# Design review of a minibinder for a phage capsid protein

The target is the capsid protein of an uncultured Caudovirales phage.

Target sequence: MSCLPNTPTASNITTAAAANGWVAYDDISTSALLQYYGFKAQVLTFAGVAATTNQHLVLRQLEIEETASSSANIKKPKLLVYLYTDAAPTAPATNAVYNASTTNLLCGPIVVDTADYVRVSNTVWTATENVNRYIRTGTTATATNIYVVAVVNEAVTFAASAGIRVKLTLENHTAL

Starting binder sequence: GERFEEVPNDKNPDQRIFRLDDPRDNTRTDIFVSRGQGGDGYEALIEIERRRRDGDLEYRELRYAVIDADTITIEDLR

In silico complex, binder last:
């Protein structure tokens, strides 16, 4: 006996990759951060990545890129990442514990660990998380966007000129 | 194979992947099982793909399910 429900499904799907270019934080905090702290009071917007409102999506991957001014300044930070539909959530306060809102939450936390980072160069490291989860966007006019917030999941101090950017790999589907 | 077999998920060890290949019509079914959003039960993304002999995608179907269980086994997946 299967626990899986029968659902309507599309046949002969052409998988459409959502627009998913890197979205970068502005300057990030150089304060001594603790676990669950915001490092920038900023919500990242992935504009128009859902083809319509109320969109069936599969989130395939979340990627993080860290940049630093020198190899010694690379931190490979542990992060918690949250994705939202409909409206941007309140941004995490910089240098304070973040309590994630459940309103409009699509997925989260997605955990990024230090071991997930792979060297691109001495000053550029990337982490890839294979998510492979179904999400359904909301019905408001801005539900074609996905909003992202992240916080650190460890004590960490970034050096000046550190950069963090996020990339999402999404698939749009007509129904699931 | 005729039964689902677990595939390694080294990049995301908290998500289990179960695969069934049917060579009769070149169809692969993958089930991505993750812990539910609130930590209760599981959720599954089911992906069914059939490919032509040249490798081109002929058919793809996705399904989603919520499973209210403390554990999940291959037998639970059909």
């Amino acid at each position: 006996m299967s626990c899986l429900p029968n659902t309507p499904t599309a046949s002969n799907i052409t998988t459409a990759a959502a627009a998913n270019g890197w979205v970068a934080y502005d300057d990030i905090s150089t304060s001594a951060l603790l676990q669950y702290y915001g490092f920038k009071a900023q919500v990242l917007t992935f504009a128009g990545v859902a083809a319509t409102t109320n969109q069936h999506l599969v989130l395939r991957q979340l990627e993080i890129e860290e940049t630093a001014s020198s190899s010694a300044n690379i931190k490979k930070p542990k992060l918690l990442v949250y994705l939202y539909t409909d409206a941007a959530p309140t941004a995490p306060a910089t240098n304070a514990v973040y309590n994630a809102s459940t309103t409009n939450l699509l997925c989260g936390p997605i955990v990024v660990d230090t071991a997930d980072y792979v060297r691109v160069s001495n000053t550029v490291w990337t982490a890839t998380e294979n998510v492979n989860r179904y999400i359904r966007t909301g019905t408001t006019a801005t539900a074609t966007n996905i909003y992202v917030v992240a916080v650190v999941n460890e004590a960490v101090t970034f050096a000046a000129s550190a950069g963090i950017r996020v990339k999402l790999t999404l698939e749009n589907h007509t129904a699931l | 194979g005729e039964r689902f077999e677990e595939v390694p998920n080294d990049k995301n060890p908290d998500q289990r992947i179960f695969r069934l290949d049917d060579p009769r019509d070149n169809t692969r079914t993958d089930i991505f099982v993750s812990r539910g959003q609130g930590g209760d039960g599981y959720e599954a993304l089911i992906e069914i793909e059939r490919r032509r002999r040249d490798g081109d995608l002929e058919y793809r179907e996705l399904r989603y399910a919520v499973i209210d269980a403390d554990t999940i086994t291959i037998e639970d997946l059909r």

All structures and binding changes described here are computed for each mutant, and none is measured.

(1) The starting binder is the first template, meaning the best design so far. The first mutant changes glutamate 43 to aspartate in strand 3 and arginine 60 to lysine in strand 4. Glu43 forms a salt bridge with target Arg133, while binder Arg60 rests on target Ile13 and pairs with target Glu171, close to the target's own Arg60. With both replacements in place, predicted binding falls sharply. No reliable complex emerges. The charges are conserved, but the shorter side chains may not reach their partners.

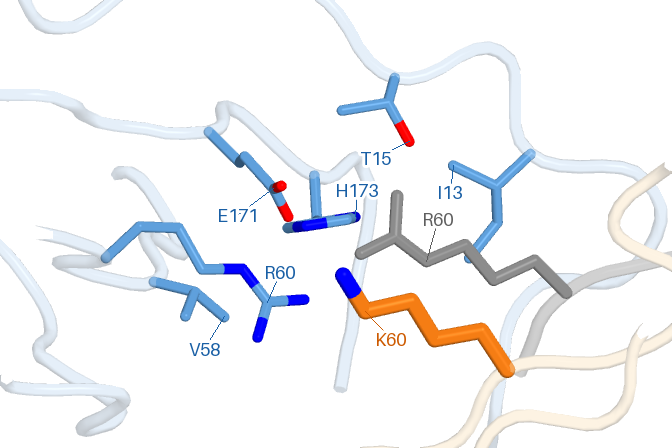
Arginine 60 to lysine, laid onto the template's pose near target Ile13, Arg60 and Glu171, with the old side chain gray, the new one orange and target residues blue. Dashes in these pictures mark polar contacts in a single prediction; a bond that most other predictions lack is treated as absent in the text.

(2) Alanine 65 to methionine and valine 66 to leucine both alter strand 4, where Ala65 grazes target Pro5 and Val66 has no stable partner. Per the model, the pair probably impairs recognition of the target severely. The binder's placement becomes uncertain. Added bulk could crowd the target's N-terminal loop or disturb the binder's sheet.

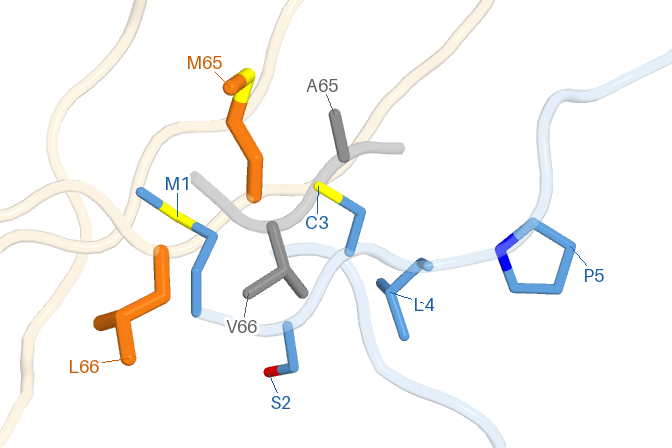
Alanine 65 to methionine and valine 66 to leucine, beside target Met1 through Pro5.

(3) Tyrosine 59 to arginine replaces a strand 4 ring that only brushes target Asn12. When it is introduced into the template, predicted binding is improved, and this mutant becomes the template. Arg59 makes no lasting contact, but the binder moves, bringing its Gln37 against target Leu106 and its Glu43 into a salt bridge with target Arg136. The benefit appears to be indirect.

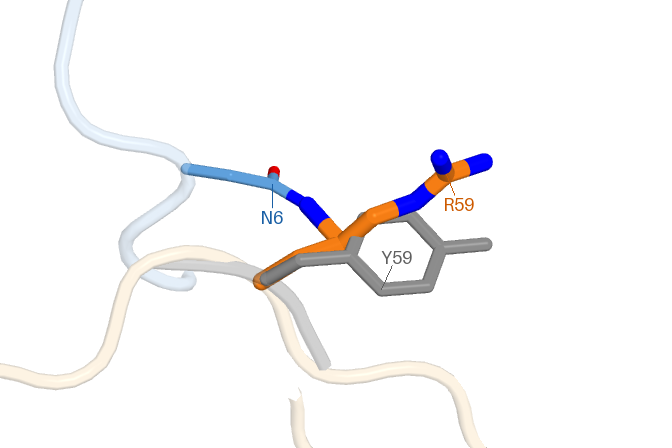
Tyrosine 59 to arginine near target Asn6, with the old binder laid onto the new pose.

(4) Leucine 57 to aspartate, in a loop, accompanies glutamate 58 to aspartate, in strand 4. Neither original residue holds on to the target. In terms of predicted binding, the pair is a large step backward from the template. The aspartates find no partners either, and the binder shifts: Lys11 loses its backbone hydrogen bond to target Val111, Asp14 its salt bridge to target Arg133, and Gln37 its packing on target Leu106. A change in the binder's local shape may be responsible.

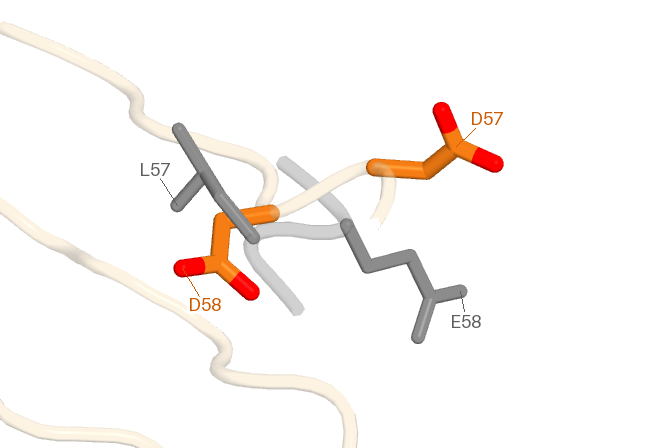
Leucine 57 to aspartate and glutamate 58 to aspartate, with no target residue close enough to draw.

(5) Aspartate 76 to leucine alters a strand 5 residue that lies against the target's last residue, Leu176, and shares a backbone hydrogen bond with it. Introducing it is expected to lower binding greatly. The model cannot settle on a bound arrangement. Leucine could still make the backbone bond, so the site may prefer a smaller, polar side chain.

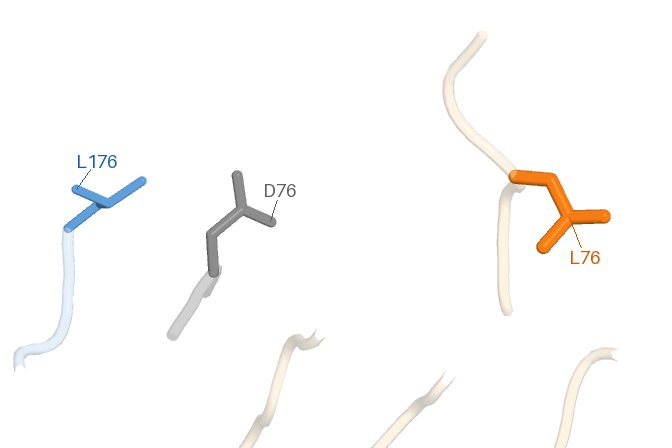
Aspartate 76 to leucine, laid onto the template's pose beside target Leu176.

(6) Serine 34 to asparagine enlarges a strand 2 residue that sits against target Arg133. With it in place, predicted binding rises, and the mutant is the new template. Asn34 keeps that contact while the binder repositions, and Glu43 takes over from Asp14 in pairing with target Arg133. This rearrangement may matter more than the amide itself.

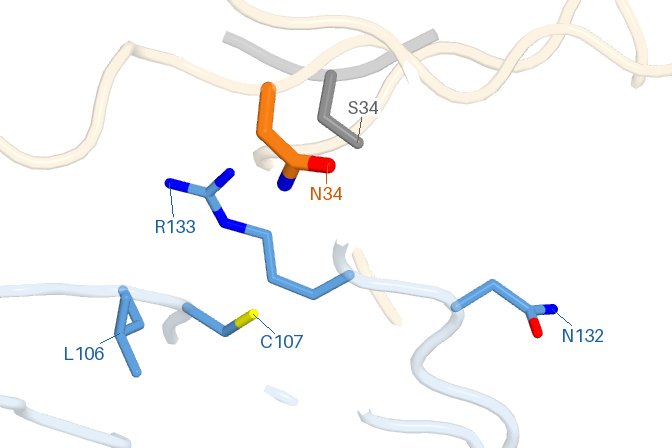
Serine 34 to asparagine, near target Leu106, Asn132 and Arg133.

(7) Glutamate 43 to methionine and glutamate 49 to isoleucine remove two charges from strand 3. Glu43 bridges target Arg133 and Arg136, whereas Glu49 has no regular contact. Per the model, the pair probably enhances recognition of the target, and both are carried forward. Met43 packs against target Tyr134, while Ile49 stays unengaged. In the adjusted pose, binder Lys11 pairs with target Glu129, and binder Glu75 and Leu77 reach target Ala175 and His56, respectively. The binder gives up its backbone bond to target Val111, along with Gln37's contact with target Ile135 and Leu45's with target Tyr134. A flexible nonpolar chain plausibly suits the tyrosine ring, though Ile49 may also contribute.

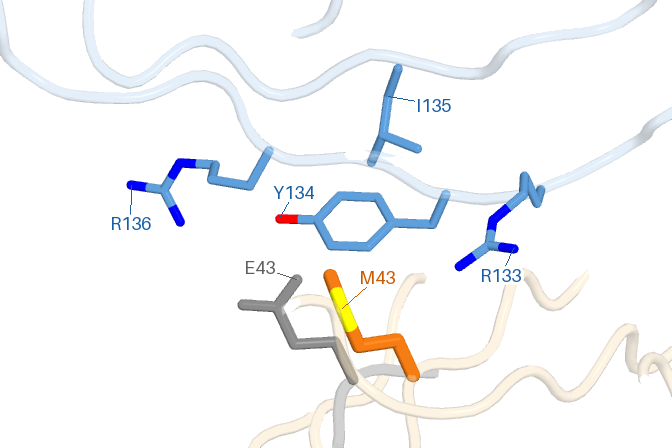
Glutamate 43 to methionine, beside target Arg133, Tyr134, Ile135 and Arg136.

(8) Glutamate 58 to lysine reverses the charge of a strand 4 residue with no persistent target contact. When it is introduced into the template, predicted binding is greatly weakened. No convincing complex forms, and direct contacts do not explain why.

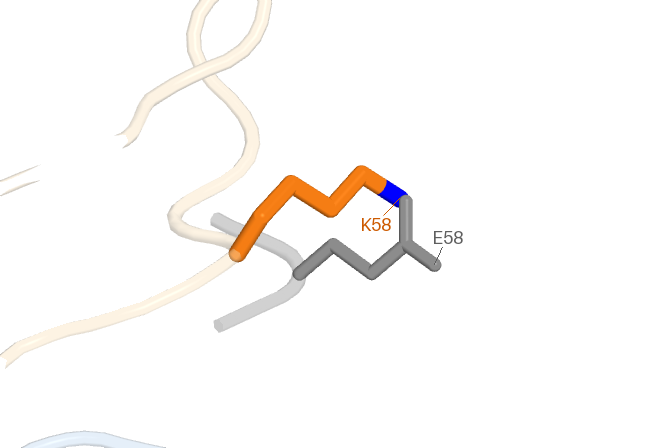
Glutamate 58 to lysine, laid onto the template's pose, with no target residue close enough to draw.

(9) This mutant combines arginine 59 to leucine, arginine 60 to lysine and aspartate 76 to proline. Binder Arg59 has no partner, binder Arg60 pairs with target Glu171 near target Arg60, and Asp76 bonds to the backbone of target Leu176. In terms of predicted binding, the combination is a major step backward. None of the new residues engages the target steadily. As the binder moves, Leu45 regains target Tyr134, but Glu75 leaves target Ala175 and Leu77 leaves target His56 and Tyr134. Proline lacks an amide hydrogen and could disrupt the strand pairing, although the other replacements may share the blame.

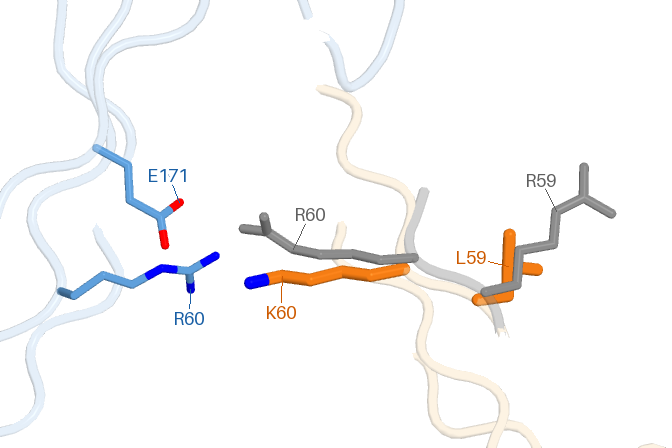
Arginine 59 to leucine and arginine 60 to lysine near target Arg60 and Glu171, with the old binder laid onto the new pose.

(10) Asparagine 34 to aspartate comes with arginine 59 to tyrosine and aspartate 76 to threonine. In the template, Asn34 touches target Arg133, Arg59 is free, and Asp76 bonds to the backbone of target Leu176. Introducing all three is expected to raise binding, and the mutant becomes the template. Asp34 stays against target Arg133, the restored Tyr59 now lies on target Leu4 and Pro8, and Thr76 both bonds to and packs against target Leu176. With the binder reseated, its Asn12 meets target Ile110, and its Lys11 trades target Glu129 for the backbone bond to target Val111. Tyrosine's value may depend on the pose, and threonine generally suits strands, but no single replacement can be credited.

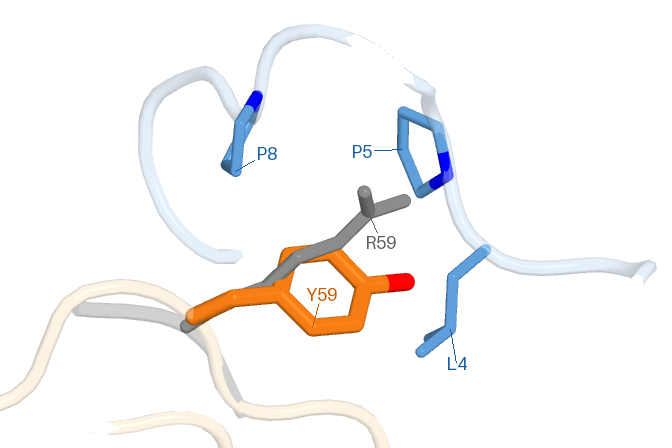
Arginine 59 to tyrosine beside target Leu4, Pro5 and Pro8, with the old binder laid onto the new pose.

(11) Aspartate 22 to glutamate in strand 1 joins arginine 78 to lysine in strand 5. Asp22 touches target Met1, while Arg78 hydrogen bonds through its backbone to target His173 and Thr174 and rests on target Leu176. With both in place, predicted binding falls steeply. Lys78 preserves those contacts, but Glu22 lets go of target Met1. The binder shifts, pairing Asp14 with target Arg133 while Asn12, Leu45 and Tyr59 lose target Ile110, Asn132 and Leu4, respectively. The scattered loss of packing probably outweighs the new salt bridge.

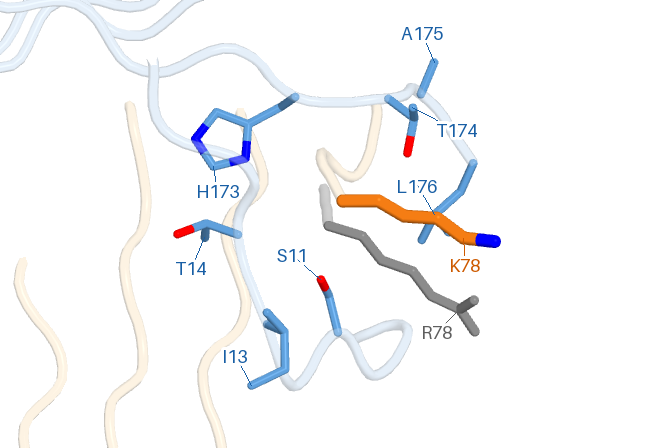
Arginine 78 to lysine, near target Ile13, His173, Thr174 and Leu176.

(12) Glutamine 37 to phenylalanine and methionine 43 to tyrosine add two rings. Gln37, in a loop, touches target Leu106 and hydrogen bonds to the backbone of target Arg136, while Met43 lies on target Tyr134. Per the model, the pair probably impairs recognition, so the template stands. Both rings keep the packing, but phenylalanine cannot make the hydrogen bond, which may explain part of the decline. Binder Lys11 also swaps target Val111 for Glu129, and the contacts with target Ile110 and Ala175 disappear.

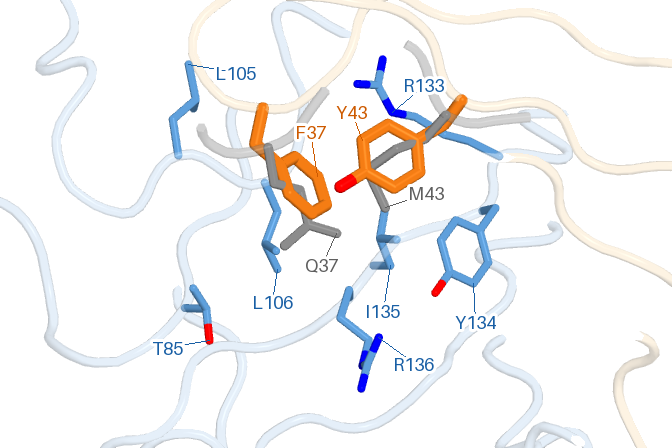
Glutamine 37 to phenylalanine and methionine 43 to tyrosine, near target Leu106, Tyr134 and Arg136.

(13) Glutamine 15 to asparagine is paired with arginine 60 to isoleucine. Gln15 reaches from a loop to hydrogen bond with the backbone of target Val131 and Asn132, and binder Arg60 rests on target Ile13 near target Arg60. When these are introduced into the template, predicted binding is drastically weakened. The model finds no dependable placement. Any relief of charge repulsion is apparently insufficient, perhaps because both new side chains are too short.

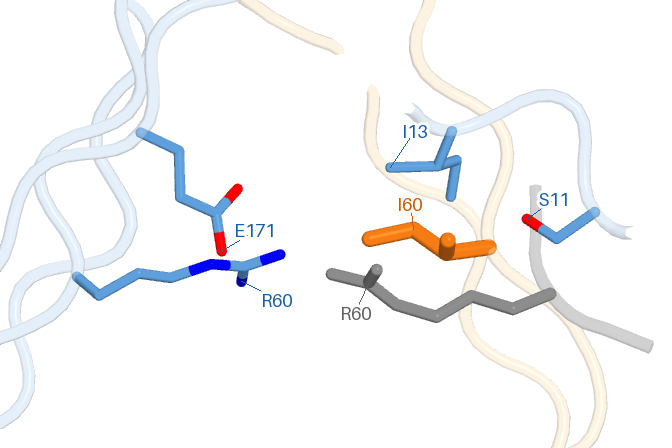
Arginine 60 to isoleucine, laid onto the template's pose near target Ile13, Arg60 and Glu171.

(14) Glutamate 58 to valine puts a strand-favoring residue at a position that still has no stable target partner. In terms of predicted binding, it is a large step backward. The complex is left unresolved. Mutants carrying aspartate, lysine and valine here all fare poorly, suggesting that glutamate supports the binder's own structure in a way the interface does not reveal.

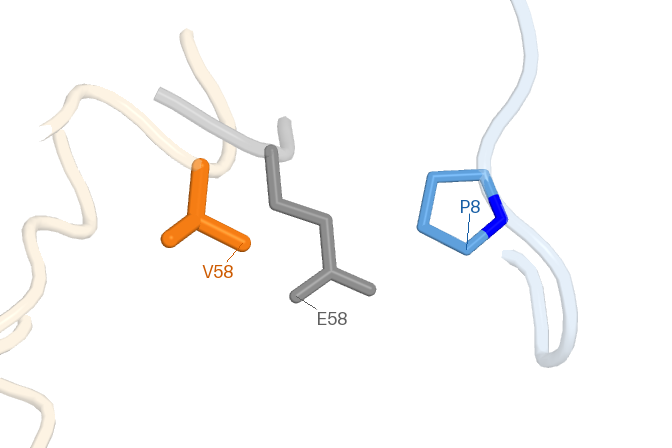
Glutamate 58 to valine, laid onto the template's pose near target Pro8.

(15) This mutant changes leucine 45 to methionine, glutamate 47 to glutamine and arginine 60 to tryptophan. In strand 3, Leu45 contacts target Val58 and Asn132, and Glu47 forms a salt bridge with target Arg60. Binder Arg60 lies nearby on target Ile13. Introducing the three is expected to lower binding sharply. No credible pose remains. Neutralizing Glu47 would remove the salt bridge, and tryptophan may crowd the site, but their effects cannot be separated.

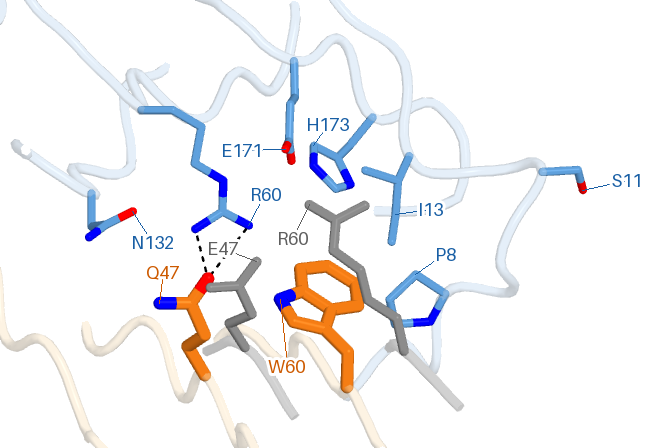
Glutamate 47 to glutamine and arginine 60 to tryptophan, near target Ile13, Arg60 and Glu171.

(16) Tyrosine 59 to histidine shrinks the ring that covers target Leu4 and Pro8. With it in place, predicted binding falls markedly. The binder has no well-defined position. Histidine may be too small and polar for this patch, though the earlier gain with arginine suggests that the preference depends on the rest of the design.

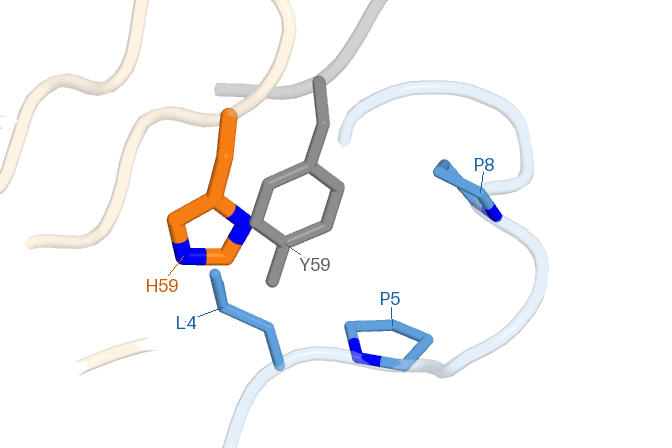
Tyrosine 59 to histidine, laid onto the template's pose beside target Leu4, Pro5 and Pro8.

(17) Asparagine 12 to lysine and glutamine 15 to phenylalanine, in one loop, accompany valine 66 to methionine. Binder Asn12 touches target Ile110, Gln15 bonds to the backbone of target Val131 and Asn132, and Val66 skims target Tyr134. Per the model, the combination probably impairs recognition severely. It yields no trustworthy complex. Losing the glutamine's hydrogen bonds is one plausible cause among the three changes.

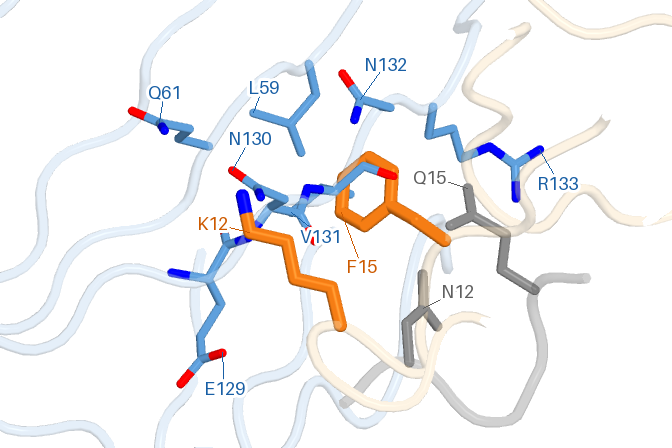
Asparagine 12 to lysine and glutamine 15 to phenylalanine, laid onto the template's pose near target Glu129 through Arg133.

(18) Aspartate 34 to glycine removes the side chain that rests against target Arg133. When it is introduced into the template, predicted binding is left essentially unchanged, and the template is retained. Gly34 scarcely reaches the arginine, but binder Asp14 pairs with it and binder Pro13 meets target Val111. These gains may offset the loss of contacts with target Ile110 and Leu4 and of Gln15's bond to target Asn132.

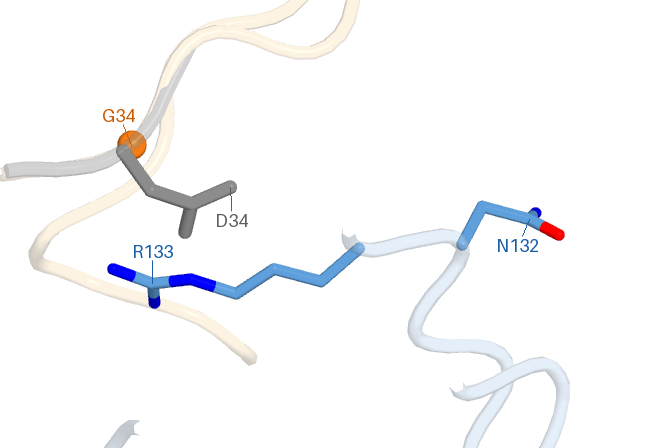
Aspartate 34 to glycine, beside target Asn132 and Arg133.

The best design overall is mutant 10, with a confidently modelled interface and much better predicted binding than the starting binder. It carries serine 34 to aspartate, glutamate 43 to methionine, glutamate 49 to isoleucine and aspartate 76 to threonine, with position 59 back at tyrosine.

Final binder sequence: GERFEEVPNDKNPDQRIFRLDDPRDNTRTDIFVDRGQGGDGYMALIEIIRRRRDGDLEYRELRYAVIDADTITIETLR

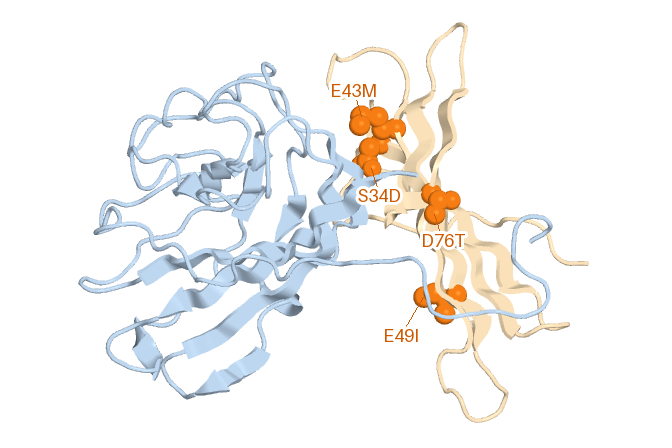
The whole final complex, with the target pale blue, the binder pale orange and side chains that differ from the start as orange spheres.

For this target, the predictions favor nonpolar packing held in register by backbone hydrogen bonds. Binder Met43, Tyr64 and Leu77 gather around target Tyr134, Leu45 covers target Val58, and Tyr59 covers target Leu4 and Pro8. Binder Thr76 and Arg78 pair with the backbone of the target's C-terminus, where a small polar residue appears to suit position 76. Long polar side chains complete the interface: Gln15 and Gln37 reach the target's backbone, Glu47 pairs with target Arg60, and Lys11 pairs with target Asp113 and Asp116 while its backbone bonds to target Val111. Binder position 34 accepts several small residues.

The predictions argue against replacing binder Glu58 despite its lack of contacts, and against leucine at 76 or histidine at 59. On weaker evidence, from combined replacements only, they also favor keeping binder Gln15 and Arg60 and avoiding proline at 76, extra bulk at 65 and 66, and aromatic rings at 37 and 43.